# Substitutions in a nanobody directed at an archaeal ASCH domain

The target is an ASCH domain-containing protein from a Candidatus Aenigmatarchaeota archaeon, and the binder is a 123-residue nanobody.

Target sequence: MRRLFLKQKYLNYILEGKKTLEGRVGYDNIRRFKIGDYVYLNGKYKAQIVGIRKYSTFAEALSEENYKLLIPDANSIKEAIEVYNNLYPLWKQKNFGVYIFEIKYPV

Starting nanobody: QVQLVESGGGLAKPGGSLRLSCVATGTISRIEFMGWYRQAPGKDRELVAEISSSGSTIYADSVKGRFTISRDDAKNAVYLQMSDLKSEDTAVYYCNIGDMEENPLGYDLIEYWGQGTRVTVSS

The site includes a strand carrying F5 and L6, flanked by R3 and K7, and a second strand carrying E22 and R24. Y10, I71, V83, Y84, L87 and Y88 offer hydrophobic and aromatic surface, while Y27, D28, N29 and R32 form a more polar stretch. The starting nanobody engages the site mainly through its CDR3 loop.

All structures and changes in binding described here are computed, and none is confirmed by experiment. Each design is compared with the parent, the best design up to that point. Both chains are numbered sequentially, without an antibody numbering scheme.

## P104L and L105R

In CDR3, P104 rests against target V83, Y84, L87 and Y88, and L105 against Y10, I71 and Y84. Both form backbone hydrogen bonds with target K7. Replacing them with leucine and arginine is predicted to be severely damaging. No reliable complex emerges, plausibly because a charge enters a hydrophobic patch as the loop loses proline's rigidity.

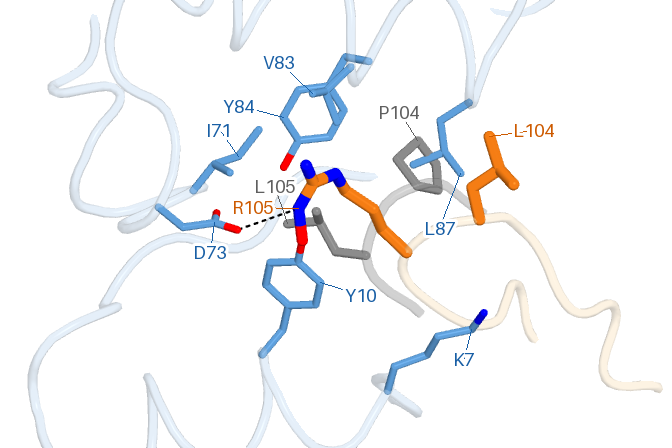
Close-up of P104L and L105R near target K7, Y10, Y84 and L87, with old side chains gray, new ones orange and target residues blue. These views use one predicted model apiece and draw its polar contacts as dashes; some don't hold up in repeat predictions, and the text doesn't count them.

## P104D and L105G

The same pair, which covers the hydrophobic patch around target Y84, becomes aspartate and glycine. Predicted affinity falls steeply, and the binder's placement is uncertain. Neither new residue supplies much nonpolar surface, and both probably loosen the loop.

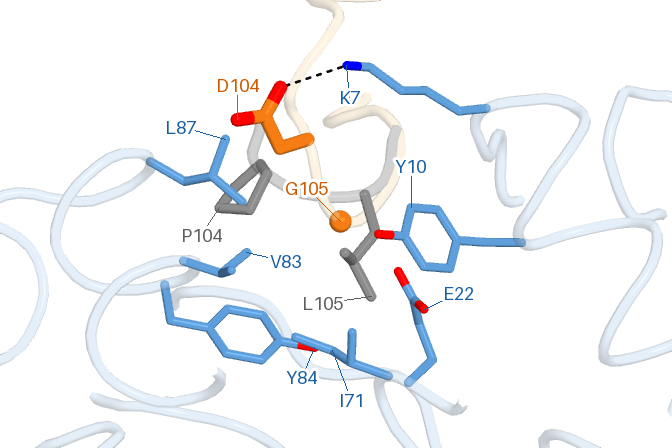
Close-up of P104D and L105G near target K7, Y10, Y84 and L87.

## G106R

CDR3 residue G106, which only grazes target F5, L6 and K7, becomes arginine. The design ranks far lower and yields no dependable binding geometry. A long, positively charged side chain may be hard to accommodate near target K7 and R24.

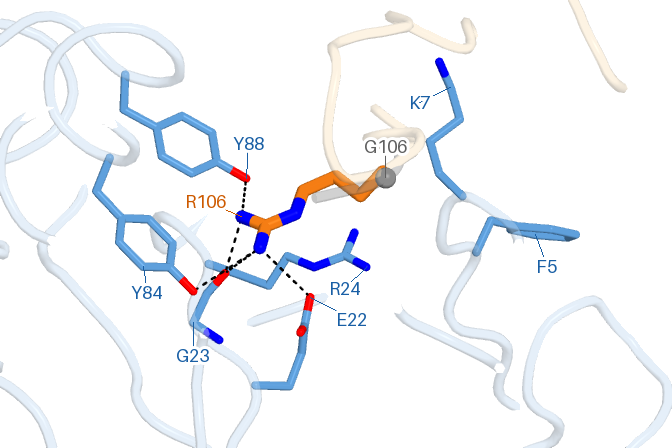
Close-up of G106R near target K7, E22, R24 and Y88.

## E102N and D108G

These substitutions remove two CDR3 carboxylates. E102 forms a salt bridge with target K7 and touches L87, while D108 pairs with R24, lies against Y27 and hydrogen-bonds to Y88. The predicted effect is strongly negative, with no credible complex. Lost charge complementarity is a likely cause, although the share of each substitution is unknown.

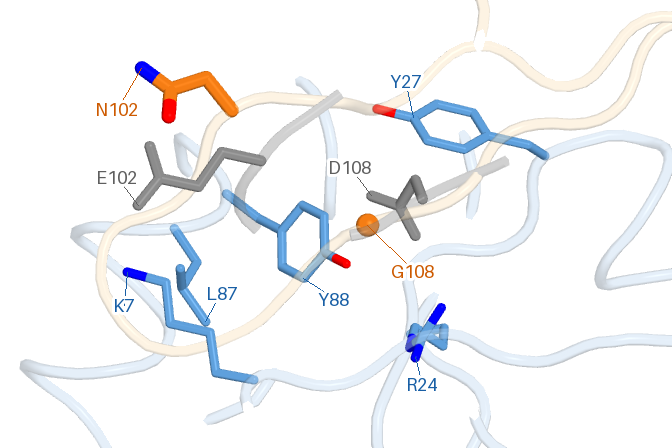
Close-up of E102N and D108G near target K7, R24, Y27 and Y88.

## M100F and I110L

In CDR3, M100 contacts target F5 and I110 contacts Y27. Exchanging them for phenylalanine and leucine is predicted to be tolerated, with no clear gain, so the parent stays. Both contacts persist, while binder F33 reaches F5 and binder Y107 loses its packing against K7. These aromatic partners seem to accept more than one hydrophobic shape.

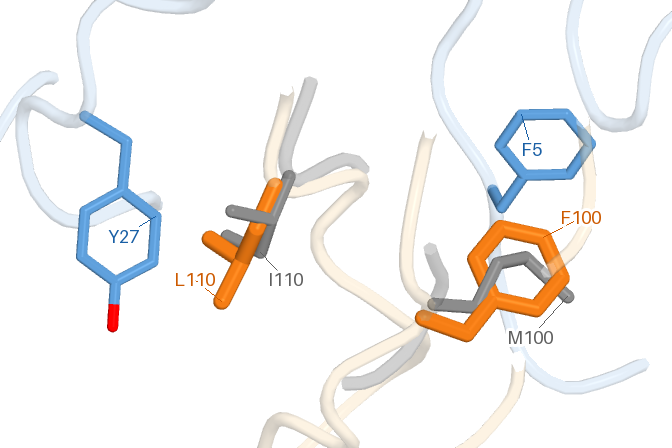
Close-up of M100F and I110L beside target F5 and Y27.

## F33Y

F33, in CDR1, lies against target R3 and here gains a hydroxyl group. Predicted affinity is essentially unchanged, and the parent is retained. The tyrosine only brushes R3, suggesting that close packing here contributes little.

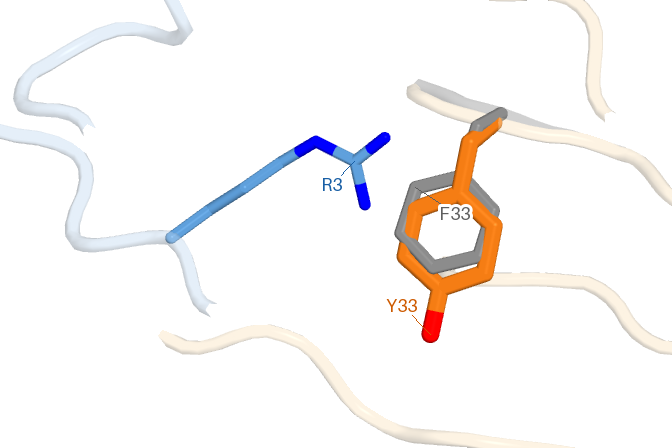
Close-up of F33Y beside target R3.

## Y107D and I110F

CDR3 residue Y107 lies against target F5 and K7, and its backbone hydrogen-bonds to F5 and R24. It becomes aspartate, while I110, next to target Y27, becomes phenylalanine. The combination is predicted to be highly damaging and leaves the binding mode unresolved. Trading a well-packed ring for a charge is a plausible cause, though crowding at position 110 could contribute.

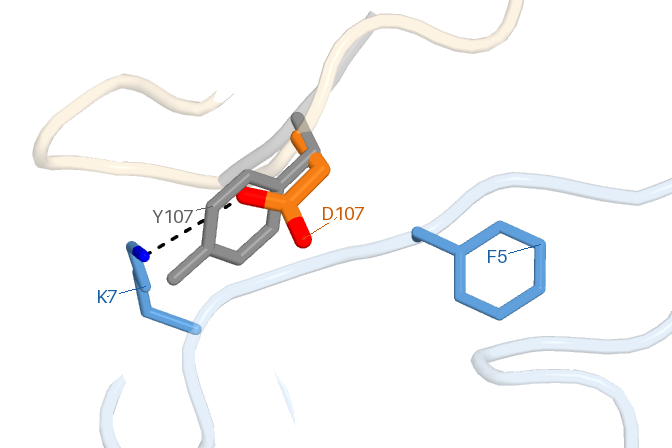
Close-up of Y107D with target F5 and K7.

## I28F and G106H

I28, in CDR1, has no persistent target contact, and G106 lightly touches target F5, L6 and K7. With phenylalanine and histidine in their places, predicted affinity rises sharply, and this design becomes the parent.

H106 fits against target L6, R24 and Y88 and hydrogen-bonds to E22 and Y88. Nearby, binder N103 shifts from Y88 to L87, E102 leaves L87, and L105 and F33 gain contacts with V83 and F5, respectively. Unlike arginine, histidine offers a compact, often neutral ring that may fill this space while satisfying its polar groups. F28 still makes no lasting contact, so H106 is the likelier source of the gain, but neither is tested alone.

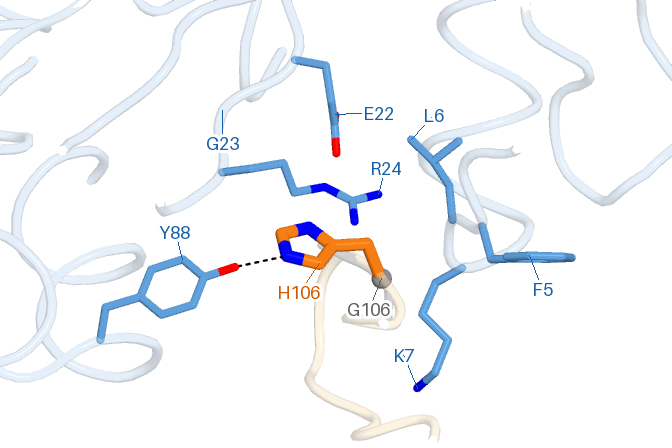
Close-up of G106H among target L6, E22, R24 and Y88.

## L105I

Binder L105, now against target Y10, V83, Y84 and L87, becomes its isomer isoleucine. The predicted effect is neutral, and leucine stays. I105 keeps these partners and the backbone hydrogen bond to K7, so hydrophobic bulk appears to matter more than branching.

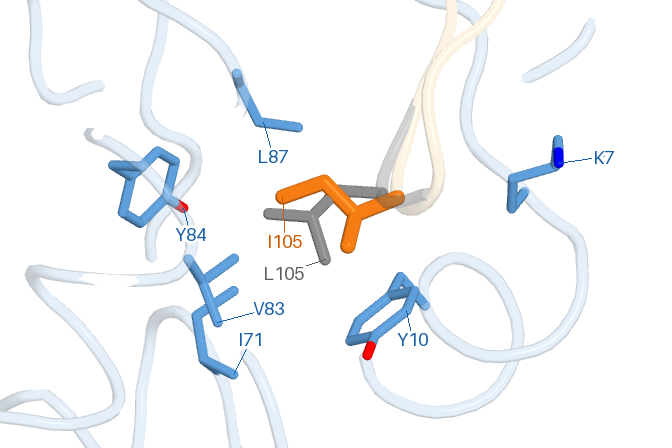
Close-up of L105I among target Y10, V83, Y84 and L87.

## F33Y and Y107S

In this parent, F33 touches target R3 and F5, and Y107 covers F5, L6 and K7. The design with tyrosine at 33 and serine at 107 ranks much lower. S107 keeps the backbone hydrogen bonds but none of the packing, and Y33 disengages. Binder E50 loses its salt bridge to R3 and the hold on K7 loosens, although binder E101 gains a salt bridge to target K92. Since F33Y alone is neutral in the earlier parent, the missing ring at 107 is the likelier cause.

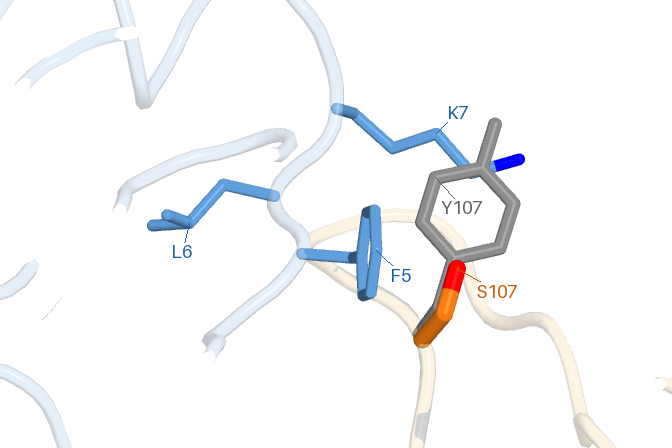
Close-up of Y107S with target F5, L6 and K7.

## P104D and L109F

P104 now only skims target K7, Y10 and L87, and its CDR3 neighbor L109 contacts N29. Introducing aspartate and phenylalanine is predicted to be damaging. The new residues keep the same partners, so the contacts do not explain the decline. Proline may matter for the shape of the loop.

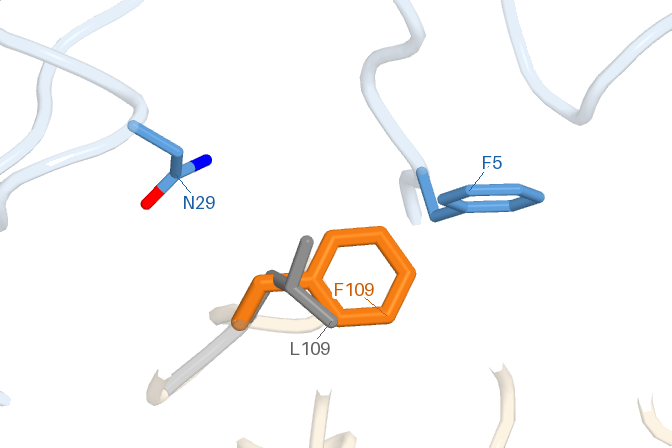
Close-up of L109F with target F5 and N29.

## G98Q

G98, at the start of CDR3, has no steady contact with the target. Its replacement by glutamine is predicted to be advantageous, and the design becomes the parent. Q98 also stays clear of the target, but binder P104 settles against L87, L109 moves from N29 to F5, and E111 approaches the like-charged D28. The benefit is probably indirect, perhaps because replacing a flexible glycine steadies the loop.

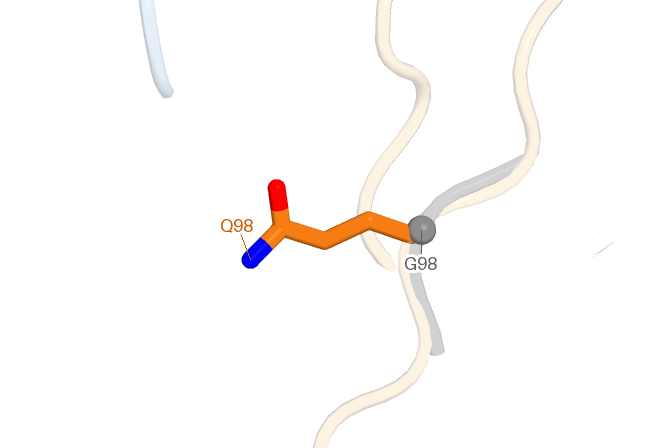
Close-up of G98Q, with no target residue near enough to be drawn.

## D108Q and L109W

Binder D108, which engages target R24, Y27 and Y88, becomes glutamine, and L109, against F5, becomes tryptophan. Predicted affinity falls heavily, and no trustworthy complex is obtained. As with D108G, the charge that pairs with R24 is gone, though the bulky indole could also be responsible.

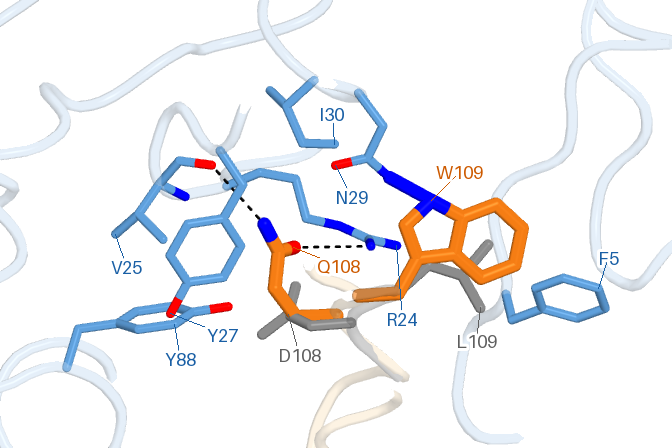
Close-up of D108Q and L109W near target F5, R24, Y27 and Y88.

## L109I

Binder L109, resting on target F5, becomes isoleucine. The substitution is predicted to be tolerated and is not carried forward. I109 touches both F5 and N29, an extension that appears to add little.

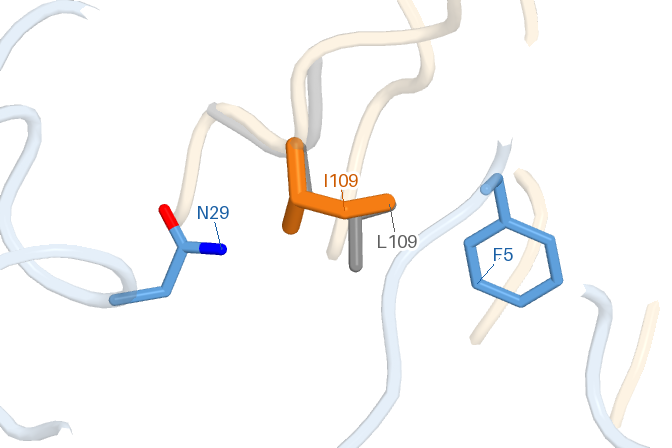
Close-up of L109I beside target F5 and N29.

## Y107W and E111K

Y107, lying along target F5, L6 and K7, becomes tryptophan. CDR3 residue E111, salt-bridged to target R32 but close to D28, becomes lysine. The predicted effect is negative. W107 preserves the tyrosine's contacts, whereas K111 loses the salt bridge and lies against N29. Binder H106 also loses L6 and E22, and P104 leaves L87. The charge reversal, displacement of H106 by the larger ring, or both may be responsible.

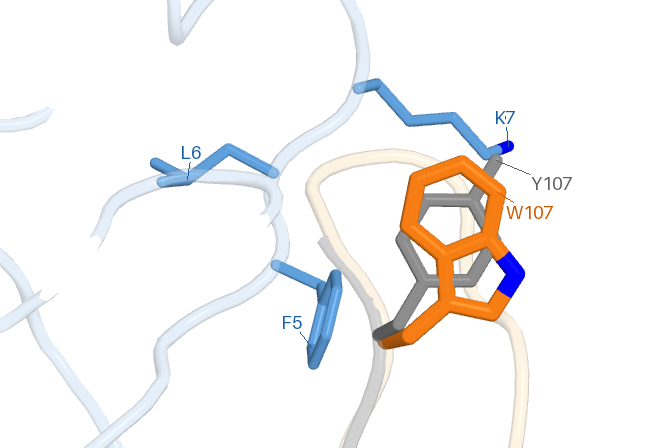
Close-up of Y107W with target F5, L6 and K7.

## F33A and Y107M

Binder F33 contacts target R3 and F5, and Y107 spans F5, L6 and K7. Replacing these rings with alanine and methionine gives a design that ranks far lower. A33 detaches, and M107 keeps the backbone bonds but packs only against F5. The E50 salt bridge to target R3 disappears, as do the contacts of binder P104 and L109. Removing both rings probably leaves this strand poorly covered.

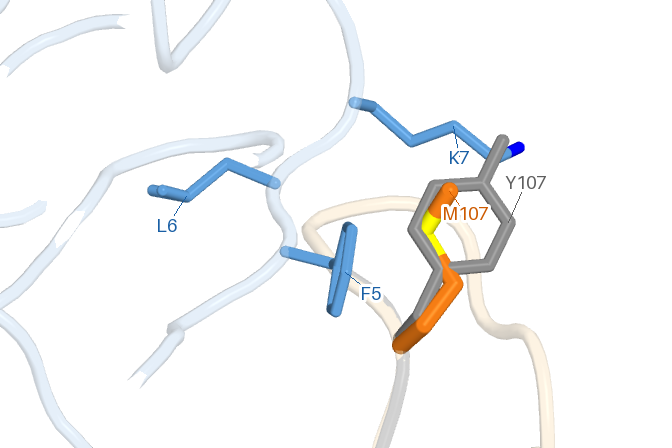
Close-up of Y107M with target F5, L6 and K7.

## E50D and P104L

E50, in CDR2, pairs with target R3 and is shortened to aspartate, while P104, against L87, becomes leucine. Predicted affinity falls. D50 maintains the salt bridge, but L104 only grazes target K7, Y10, V83 and L87. This points tentatively to the proline, without excluding a cost from the shorter acid.

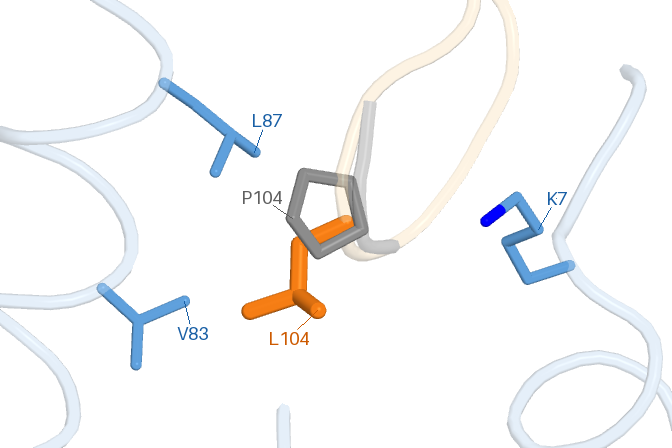
Close-up of P104L near target K7, V83 and L87.

## L109F

Binder L109, in contact with target F5, becomes phenylalanine, this time alone. The design ranks about level with the parent, which is retained. F109 keeps the contact with F5 while binder M100 loses its own, possibly an even exchange. This suggests that P104D drives the decline of the earlier P104D and L109F design, although the parents differ.

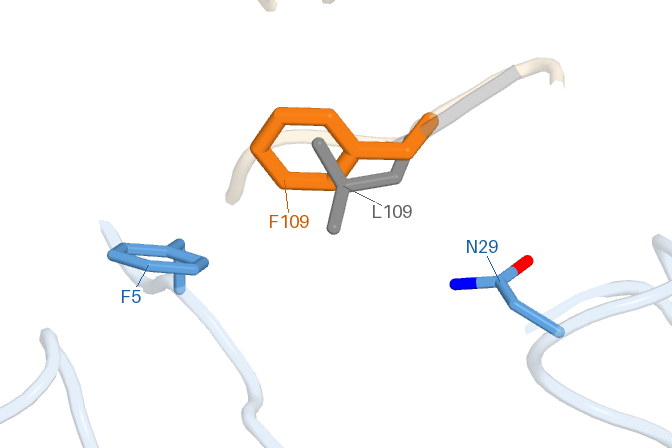
Close-up of L109F beside target F5 and N29.

## The resulting design

The best design carries I28F, G98Q and G106H. It ranks far higher than the starting nanobody in predicted binding, and its interface is modelled with confidence.

Final nanobody: QVQLVESGGGLAKPGGSLRLSCVATGTFSRIEFMGWYRQAPGKDRELVAEISSSGSTIYADSVKGRFTISRDDAKNAVYLQMSDLKSEDTAVYYCNIQDMEENPLHYDLIEYWGQGTRVTVSS

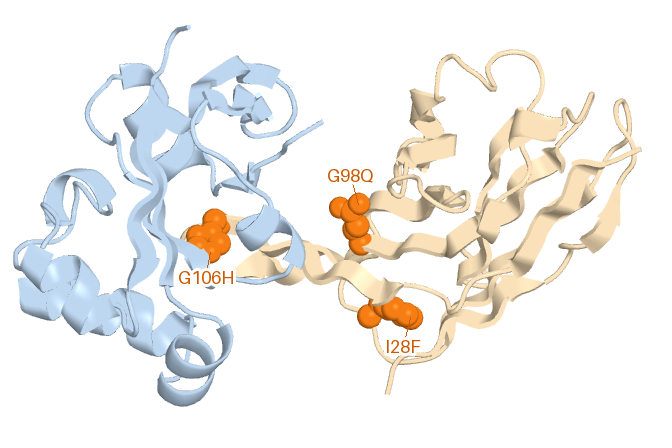
The whole final complex, with the target pale blue, the binder pale orange and the side chains that differ from the start as orange spheres.

## What this target asks of a binder

The predictions favor an interface carried by CDR3 positions 102 to 108, with backbone hydrogen bonds to target F5, K7 and R24. Position 105 suits leucine or isoleucine against the patch around target Y10 and Y84. Position 106 suits histidine, which combines packing with hydrogen bonds to E22 and Y88, and position 107 suits tyrosine along F5, L6 and K7. Proline at 104 and glutamine at 98 are favored, possibly for shaping the loop.

Acidic residues at binder positions 50, 102, 108 and 111 complement target R3, K7, R24 and R32, respectively. Positions 100, 109 and 110 accept conservative hydrophobic exchanges without predicted gain, and position 33 accepts tyrosine in the starting design.

The clearest thing to avoid is arginine at 106. The predictions also disfavor replacing P104, putting arginine or glycine at 105, removing the ring at 107, and neutralizing or reversing the CDR3 acids at 102, 108 and 111. These warnings come from paired substitutions, so the cost of each individual change is less certain.